# Reading the interface between a minibinder and a GNAT acetyltransferase

Our target is an acetyltransferase (GNAT) domain-containing protein from Proteiniborus ethanoligenes, possibly just one domain of it: MLIARKAKDAKDNNEMLNILKQNYIDCNIENSSLSYIIEEDNNIIGGCNFYFIKDNAVINFLVIDKNKTGEKIGDGLLRAVLNYCLINGIKNAYFLGNNQYFIKKGFREEREFNKDVFEKTDKKSDTVLVCNIEKFLSKKCCP

Our starting point is this 78-residue minibinder: EEFEDFSEDDLFLIAVDIAPDISRGKLSFEEAKKEANKKGLELTISVDKDGTLSAELYSKKSGKKQKVIIEDAFLNSN

Structure prediction before any mutation:
Amino acid sequence: MLIARKAKDAKDNNEMLNILKQNYIDCNIENSSLSYIIEEDNNIIGGCNFYFIKDNAVINFLVIDKNKTGEKIGDGLLRAVLNYCLINGIKNAYFLGNNQYFIKKGFREEREFNKDVFEKTDKKSDTVLVCNIEKFLSKKCCP
Amino acid sequence: EEFEDFSEDDLFLIAVDIAPDISRGKLSFEEAKKEANKKGLELTISVDKDGTLSAELYSKKSGKKQKVIIEDAFLNSN
Repeated sequence: MLIARKAKDAKDNNEMLNILKQNYIDCNIENSSLSYIIEEDNNIIGGCNFYFIKDNAVINFLVIDKNKTGEKIGDGLLRAVLNYCLINGIKNAYFLGNNQYFIKKGFREEREFNKDVFEKTDKKSDTVLVCNIEKFLSKKCCP
Repeated sequence: EEFEDFSEDDLFLIAVDIAPDISRGKLSFEEAKKEANKKGLELTISVDKDGTLSAELYSKKSGKKQKVIIEDAFLNSN
């Protein structure tokens, strides 16, 4: 049984951070952010952290436990998060950085400066990736 | 005649593909069940008052099941 849900407490966040550490990524979870986790049989096997700025979402990370095979779990988690964003009125999702996973999934380099996103994010990278959520979700994961 | 041998991860991905279409009103529960049947799958699907989607997919060929729960998949009715 697989559950995609919001992180509720420090235990959820700590398990997600442990997965980040296994992937040699050291980062913190900000209090103003949201996370979805994915559980397999009561074990947290991945997570996605993001926050909202007006009608935009910014994804901080998406990680899956290294011992779980396949990009399908990560793809499903991403789609669950983007659906959540869509029903909450979010139109575009951003990732601040050059990340091959998001590029492969159809995020494109943003050519037009989004003032709202940059003013809120401390501008850590020159590369910004974006997707239109409704267009993303209109394409099937399995052709 | 021959149906694909879906893995449990395949069944998860099918469920999360269905959720946005239902959430957007592009697909009814009945249409979703019909589409699953075309793939040799039996779909049991529901949404509760909190907006939690529950989907169970059963592969007729392999006998494998996957239950998928997606919290906050729909807007709550307040």

Let's look at the site. The binder's first helix lies along a helical face of the target, running from target K72 and I73, past G76 and R79, to N83, L86 and L137. Binder F12 sits among target L2, I38, I73 and G76. Alongside, the binder's third strand pairs with the target's N-terminal strand, and the loop after it reaches target K6, Y84 and I87.

Every structure and every effect on binding here comes from computation, with no experiment behind it. We compare each variant with the best design so far, which we'll call the baseline.

## The first helix and the C-terminal loop

We begin with D9→P + D10→N + D21→S + I70→Y, which is predicted to weaken binding. The new tyrosine fills out against target A80, N83, Y84 and I87, where isoleucine made little contact. But N10 keeps only a hydrogen bond to target K72 in place of a salt bridge, S21 gives up the salt bridge to target K140, and the whole pose shifts. The lost charge pairs may matter, or the tyrosine may be prying the partners out of position. We can't separate these effects.

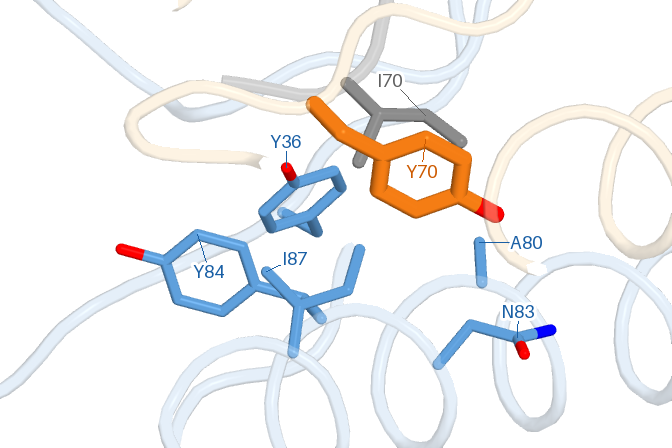
I70→Y near target A80, N83, Y84 and I87, with the old binder laid onto the new pose, the old side chain gray, the new one orange and target residues blue. Throughout, dashed lines are the polar contacts of just the one model drawn; only those that persist from model to model count as bonds in the text.

Versus the baseline, S7→N + D72→L binds far worse in the prediction. The complex no longer settles into a reliable arrangement, so we can't read its new contacts. Binder S7 only grazed the target, whereas binder D72 formed a salt bridge with target K6 and rested on target Y84. Leucine can't pair with a lysine's charge, making it the likelier culprit.

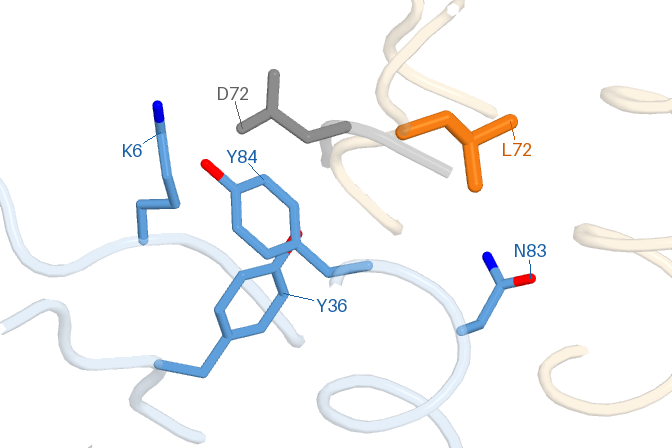
D72→L with target K6, Y36, N83 and Y84.

With P20→V, the binder likely ranks above the baseline. Valine lies against target N83 and L137, just as proline did. Proline lacks the backbone NH that a helix uses for hydrogen bonding, so replacing it may let the helix seat better. Binder S23 also gains a hydrogen bond to target N83, although some strand pairing is lost. We carry V20 forward.

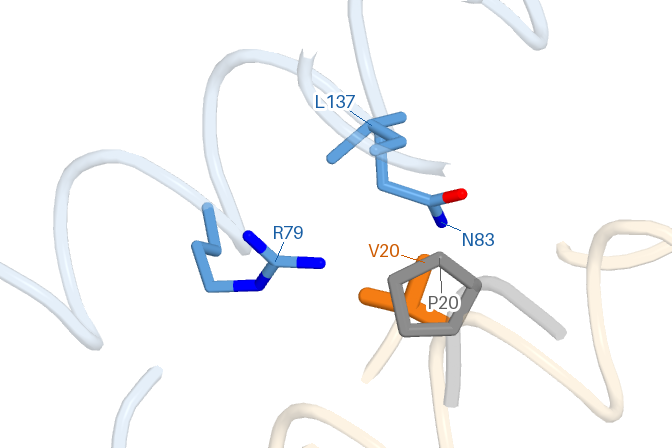
P20→V with target R79, N83 and L137.

Next, L75→S keeps predicted affinity at about the baseline level. The leucine leaned on target I87, and serine finds no lasting partner. That hydrophobic contact appears dispensable, but with nothing gained we keep the leucine.

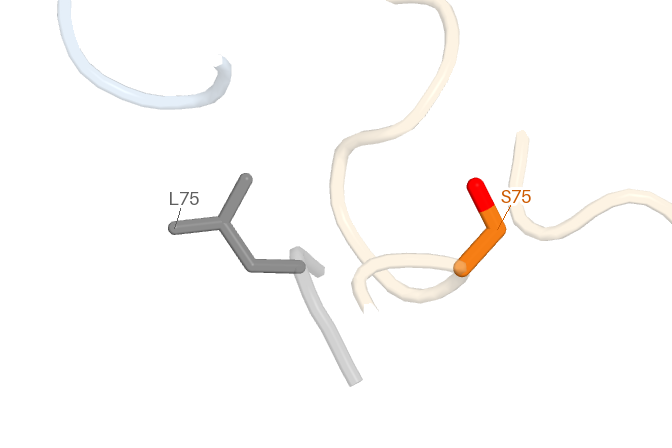
L75→S, with the old binder laid onto the new pose and no target residue close enough to be drawn.

Applied to this binder, F12→H + L75→V is predicted to be highly detrimental. Valine loses the contact with target I87, but so did serine, at no apparent cost. Suspicion therefore falls on position 12. Histidine hydrogen-bonds to the backbone of target I73 and L77, yet loses phenylalanine's packing against target L2 and A4. A smaller, polar ring probably suits this greasy pocket poorly.

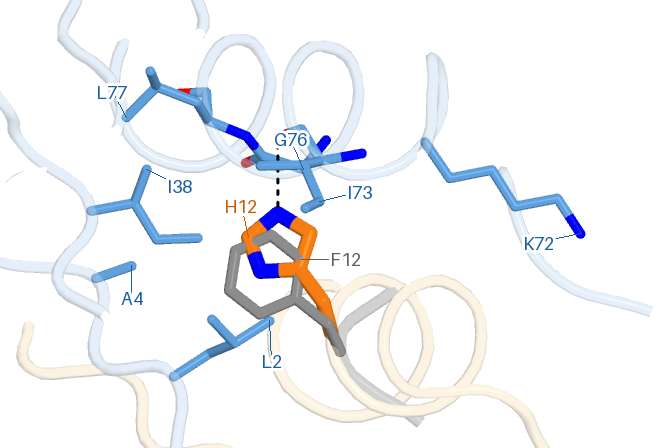
F12→H among target L2, A4, I38, K72, I73, G76 and L77.

Now D17→R + S77→Q, which improves predicted binding. Binder D17 had a salt bridge to target R79 and contacts with target C141. Arginine gives those up and lies against R79, positive beside positive. Position 77 stays clear of the target before and after. Perhaps packing by a long side chain matters more here than charge, though the contacts don't settle it. Both edits join the baseline.

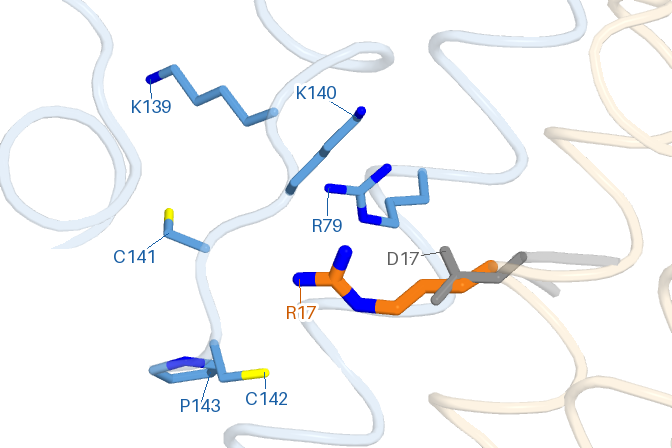
D17→R with target R79, K139, K140, C141, C142 and P143.

Against that baseline, D10→P + V16→I + I70→V + L75→T is expected to bind far worse. P10 loses the salt bridge to target K72, and binder D9 and F12 lose touch with that lysine too. I16 adds target R79 to its contact with G76, V70 withdraws from target A4, and T75 still meets target I87. Disruption around K72 is a plausible cause, but so is crowding at position 16, and no edit is isolated.

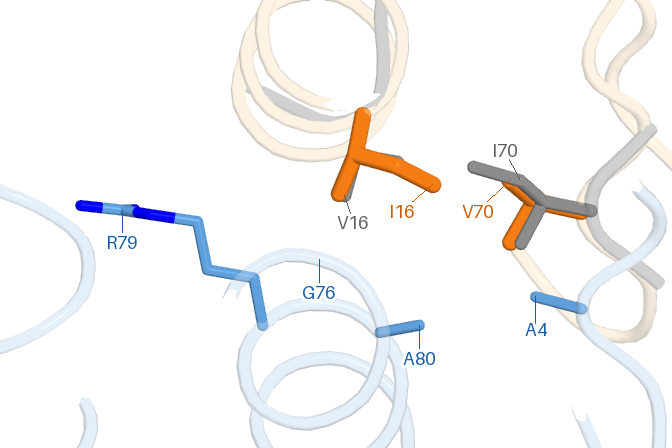
V16→I and I70→V with target A4, G76, R79 and A80.

With D9→K, the binder likely falls far below the baseline. Lysine keeps the packing against target K72 and I73 and adds a hydrogen bond to the backbone of target T69. The changes that look costly lie elsewhere: binder F12 leaves target K72, R17 leaves target R79, and E8 comes near the like-charged target E40. In this sequence, the edit may unsettle how the helix sits.

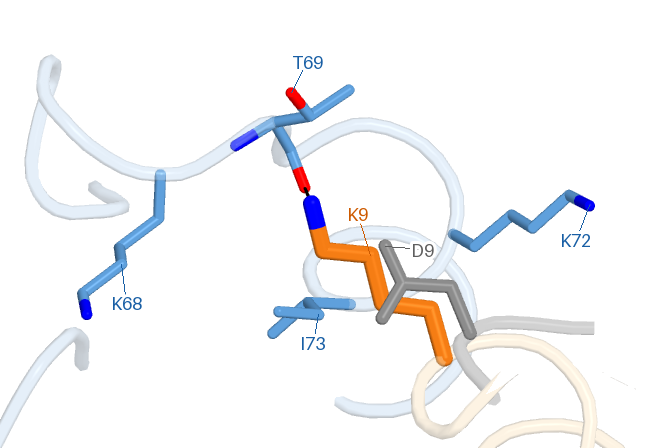
D9→K with target K68, T69, K72 and I73.

Farther along the helix, S23→A leaves computed affinity about where it was. Serine's hydrogen bond to target N83 disappears, and alanine only brushes that residue. The bond seems to be worth little, perhaps because water can serve equally well. The baseline stays.

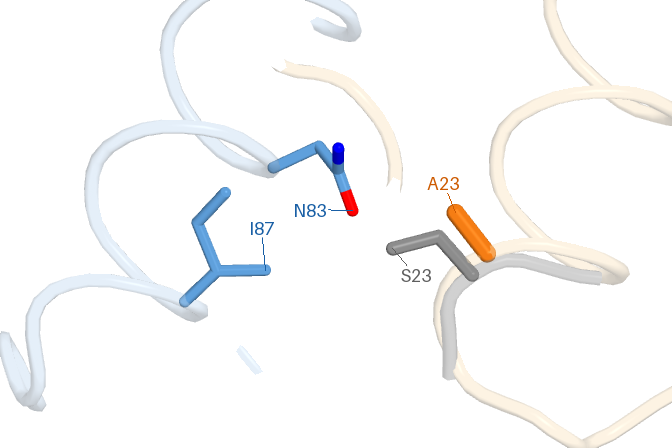
S23→A with target N83 and I87.

## The strand edge and the helical face

Out in the loop just beyond the pairing strand, E71→A is predicted to be detrimental to binding. Alanine keeps the backbone hydrogen bonds to target A4 and Y36 and still rests against target R5, so the contacts don't explain the drop. A longer-range attraction between the glutamate and target R5 or K6 is one possibility. We keep E71.

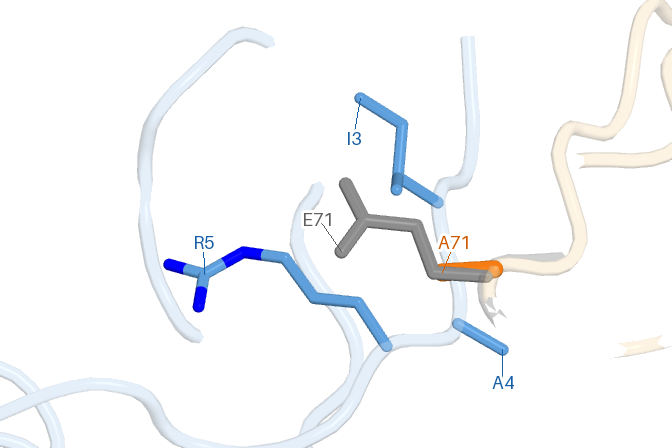
E71→A with target I3, A4 and R5.

The combination E1→N + R17→M + S23→A + N76→P strengthens modelled binding. Positions 1 and 76 have no stable contact with the target in either form, and S23→A was neutral alone. That points to position 17, without proving it. Methionine keeps the packing against target R79, removes the like-charge pairing and restores contact with target C141. A long, uncharged side chain seems to suit this spot. All four edits go forward.

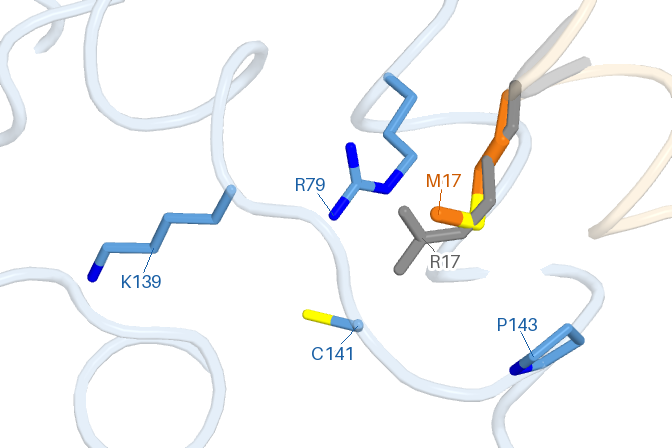
R17→M with target R79, K139, C141 and P143.

Versus this new baseline, D9→K + L53→M binds about equally well in the prediction. K9 again touches target K72 and hydrogen-bonds to the backbone of target T69, while position 53 stays off the interface. Yet this same lysine came with a steep predicted loss earlier. Perhaps it is tolerated now that the positive R17 is gone, or perhaps M53 or another change compensates. Its effect evidently depends on context, and we adopt neither edit.

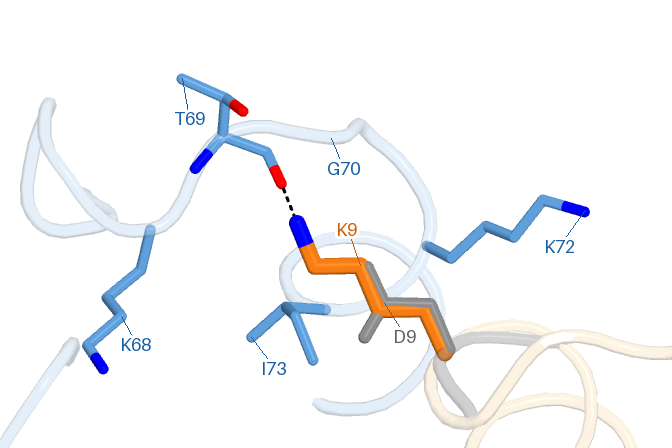
D9→K with target K68, T69, G70, K72 and I73.

## The ends of the helix and the flanking loops

With R24→D + I70→M, the binder likely ranks below the baseline. Binder R24 was doing a lot: packing against target L86 and L137, forming a salt bridge with E134, and hydrogen-bonding to S138 and the backbone of L137. The short, negative aspartate hardly reaches that patch. M70 gains contact with target A80, and binder K26 finds target S138, but binder D72 loses its salt bridge to target K6. Losing the arginine is the most natural explanation, though position 70 may contribute.

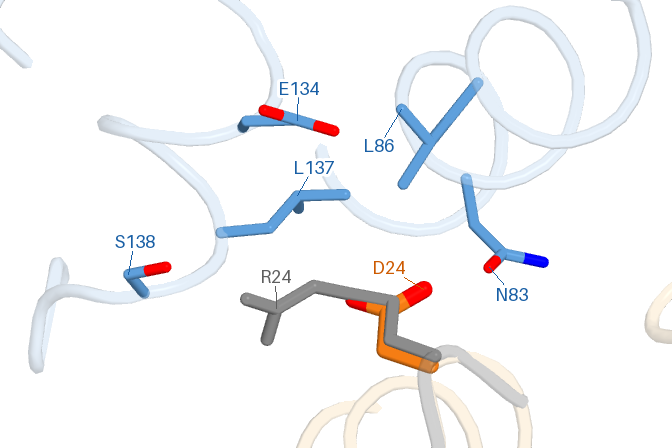
R24→D with target N83, L86, E134, L137 and S138.

Measured against the same baseline in the model, R24→N + K39→I + I69→D + D72→Y sharply lowers predicted affinity. Asparagine also falls short of the arginine's partners. Y72 lies against target K6 and Y84 but has no charge to offer. D69 preserves the backbone pairing while putting a carboxylate beside target M1 and I3, both hydrophobic. I39 picks up target P143. Several of these edits could be harmful, and we can't divide the loss among them.

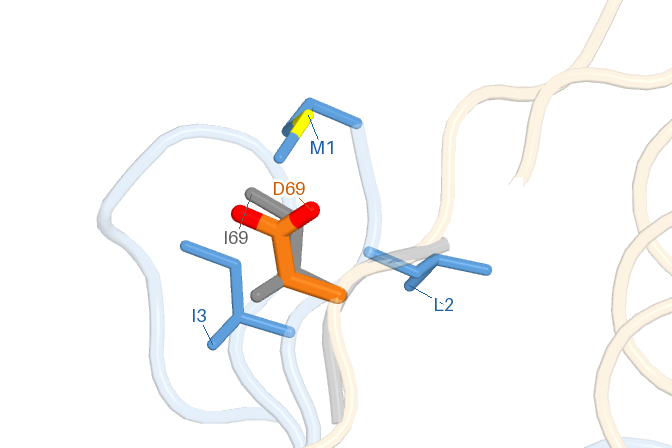
I69→D with target M1, L2 and I3.

Back near the start of the helix, D10→Y + F12→W is predicted to be strongly detrimental. Y10 still touches target K72, but the salt bridge is gone. W12 stays in the pocket and adds hydrogen bonds to the backbone of target K72 and I73, while binder D9, I14 and Q66 each lose a contact. The larger ring may be displacing its neighbours, or the missing charge may dominate. As with histidine, extra hydrogen bonds at position 12 don't rescue the variant.

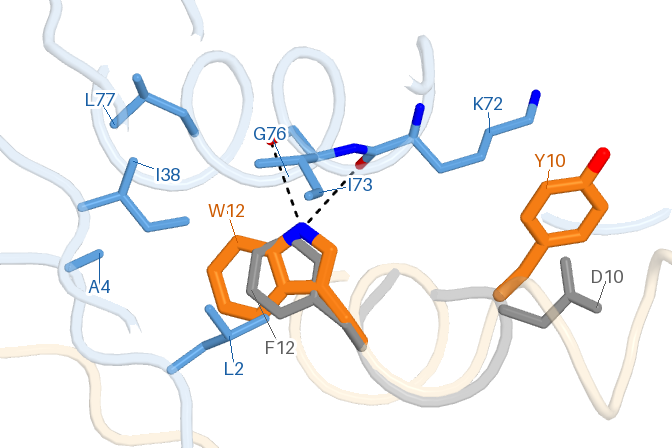
F12→W and D10→Y with target L2, A4, I38, K72, I73, G76 and L77.

In the C-terminal loop, L75→P has essentially no predicted effect on binding. Proline rests on target I87 as leucine did. Together with the serine result, this suggests a forgiving position. The baseline is unchanged.

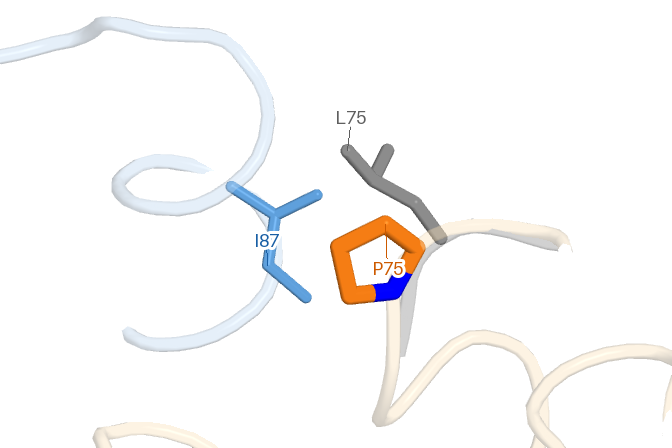
L75→P beside target I87.

Compared with the baseline, S28→T + K33→I is expected to bind about equally well. Neither position, one in a loop and one in the second helix, engages the target before or after. Binder D9 gains target I73 and binder I14 loses target P143, with no evident net effect. These edits aren't kept.

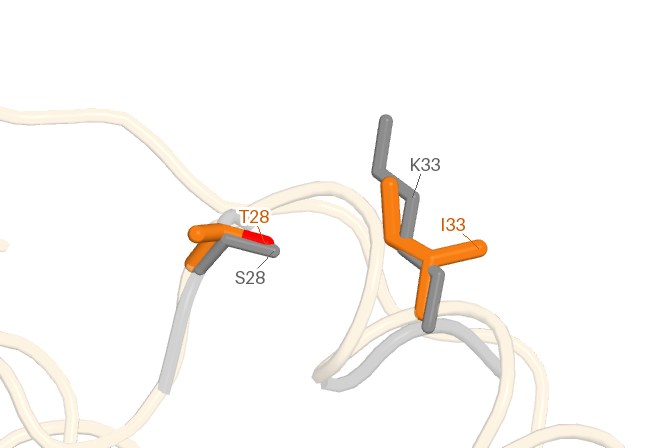
S28→T and K33→I, with no target residue close enough to be drawn.

With D10→E + D72→F, the binder likely ranks below the baseline. Glutamate keeps the negative charge and still touches target K72, yet the salt bridge doesn't form, so side-chain length seems to matter. F72 leaves target K6 and Y84 and only skims I87. Two salt bridges vanish together, and either could account for the loss.

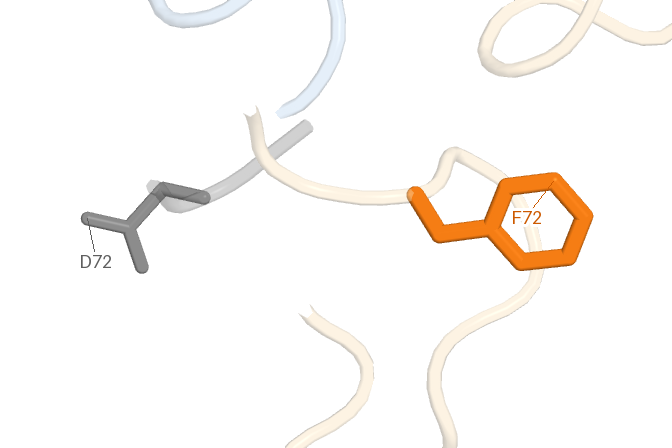
D72→F, with the old binder laid onto the new pose and no target residue close enough to be drawn.

## What this target wants

The best design overall carries E1→N + D17→M + P20→V + S23→A + N76→P + S77→Q relative to the start. It is predicted to bind far better than the starting design, with a confidently modelled interface.

Here is its sequence: NEFEDFSEDDLFLIAVMIAVDIARGKLSFEEAKKEANKKGLELTISVDKDGTLSAELYSKKSGKKQKVIIEDAFLPQN

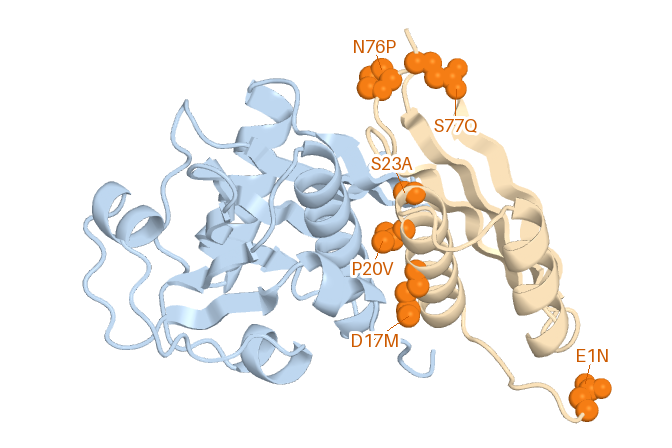
The whole final complex, with the target pale blue, the binder pale orange and side chains that differ from the start as orange spheres.

The predictions favor a binder helix with a hydrophobic middle and a charged anchor toward each end. At binder position 12, they favor phenylalanine in the pocket formed by target L2, I38, I73 and G76. At 17, they lean toward a long, neutral methionine against target R79 and C141. At 20, valine is preferred to proline beside target N83 and L137, the only gain we can assign to a single edit. The anchors are binder D10, facing target K72, and binder R24, reaching target L86, E134, L137 and S138.

Beside the helix, the favored design pairs binder K67, I69 and E71 with the target's N-terminal strand through their backbones. It keeps glutamate at 71, and aspartate at 72 for target K6. Binder positions 23 and 75 look tolerant, as do 28 and 33 away from the interface.

The predictions discourage polar or oversized rings at 12, short side chains at 24, and trading away either aspartate at 10 or 72. Every variant with such a change fares worse, although each also carries other edits. Alanine at 71 is disfavored on its own, lysine at 9 is at best neutral, and no variant that alters I70 matches its baseline.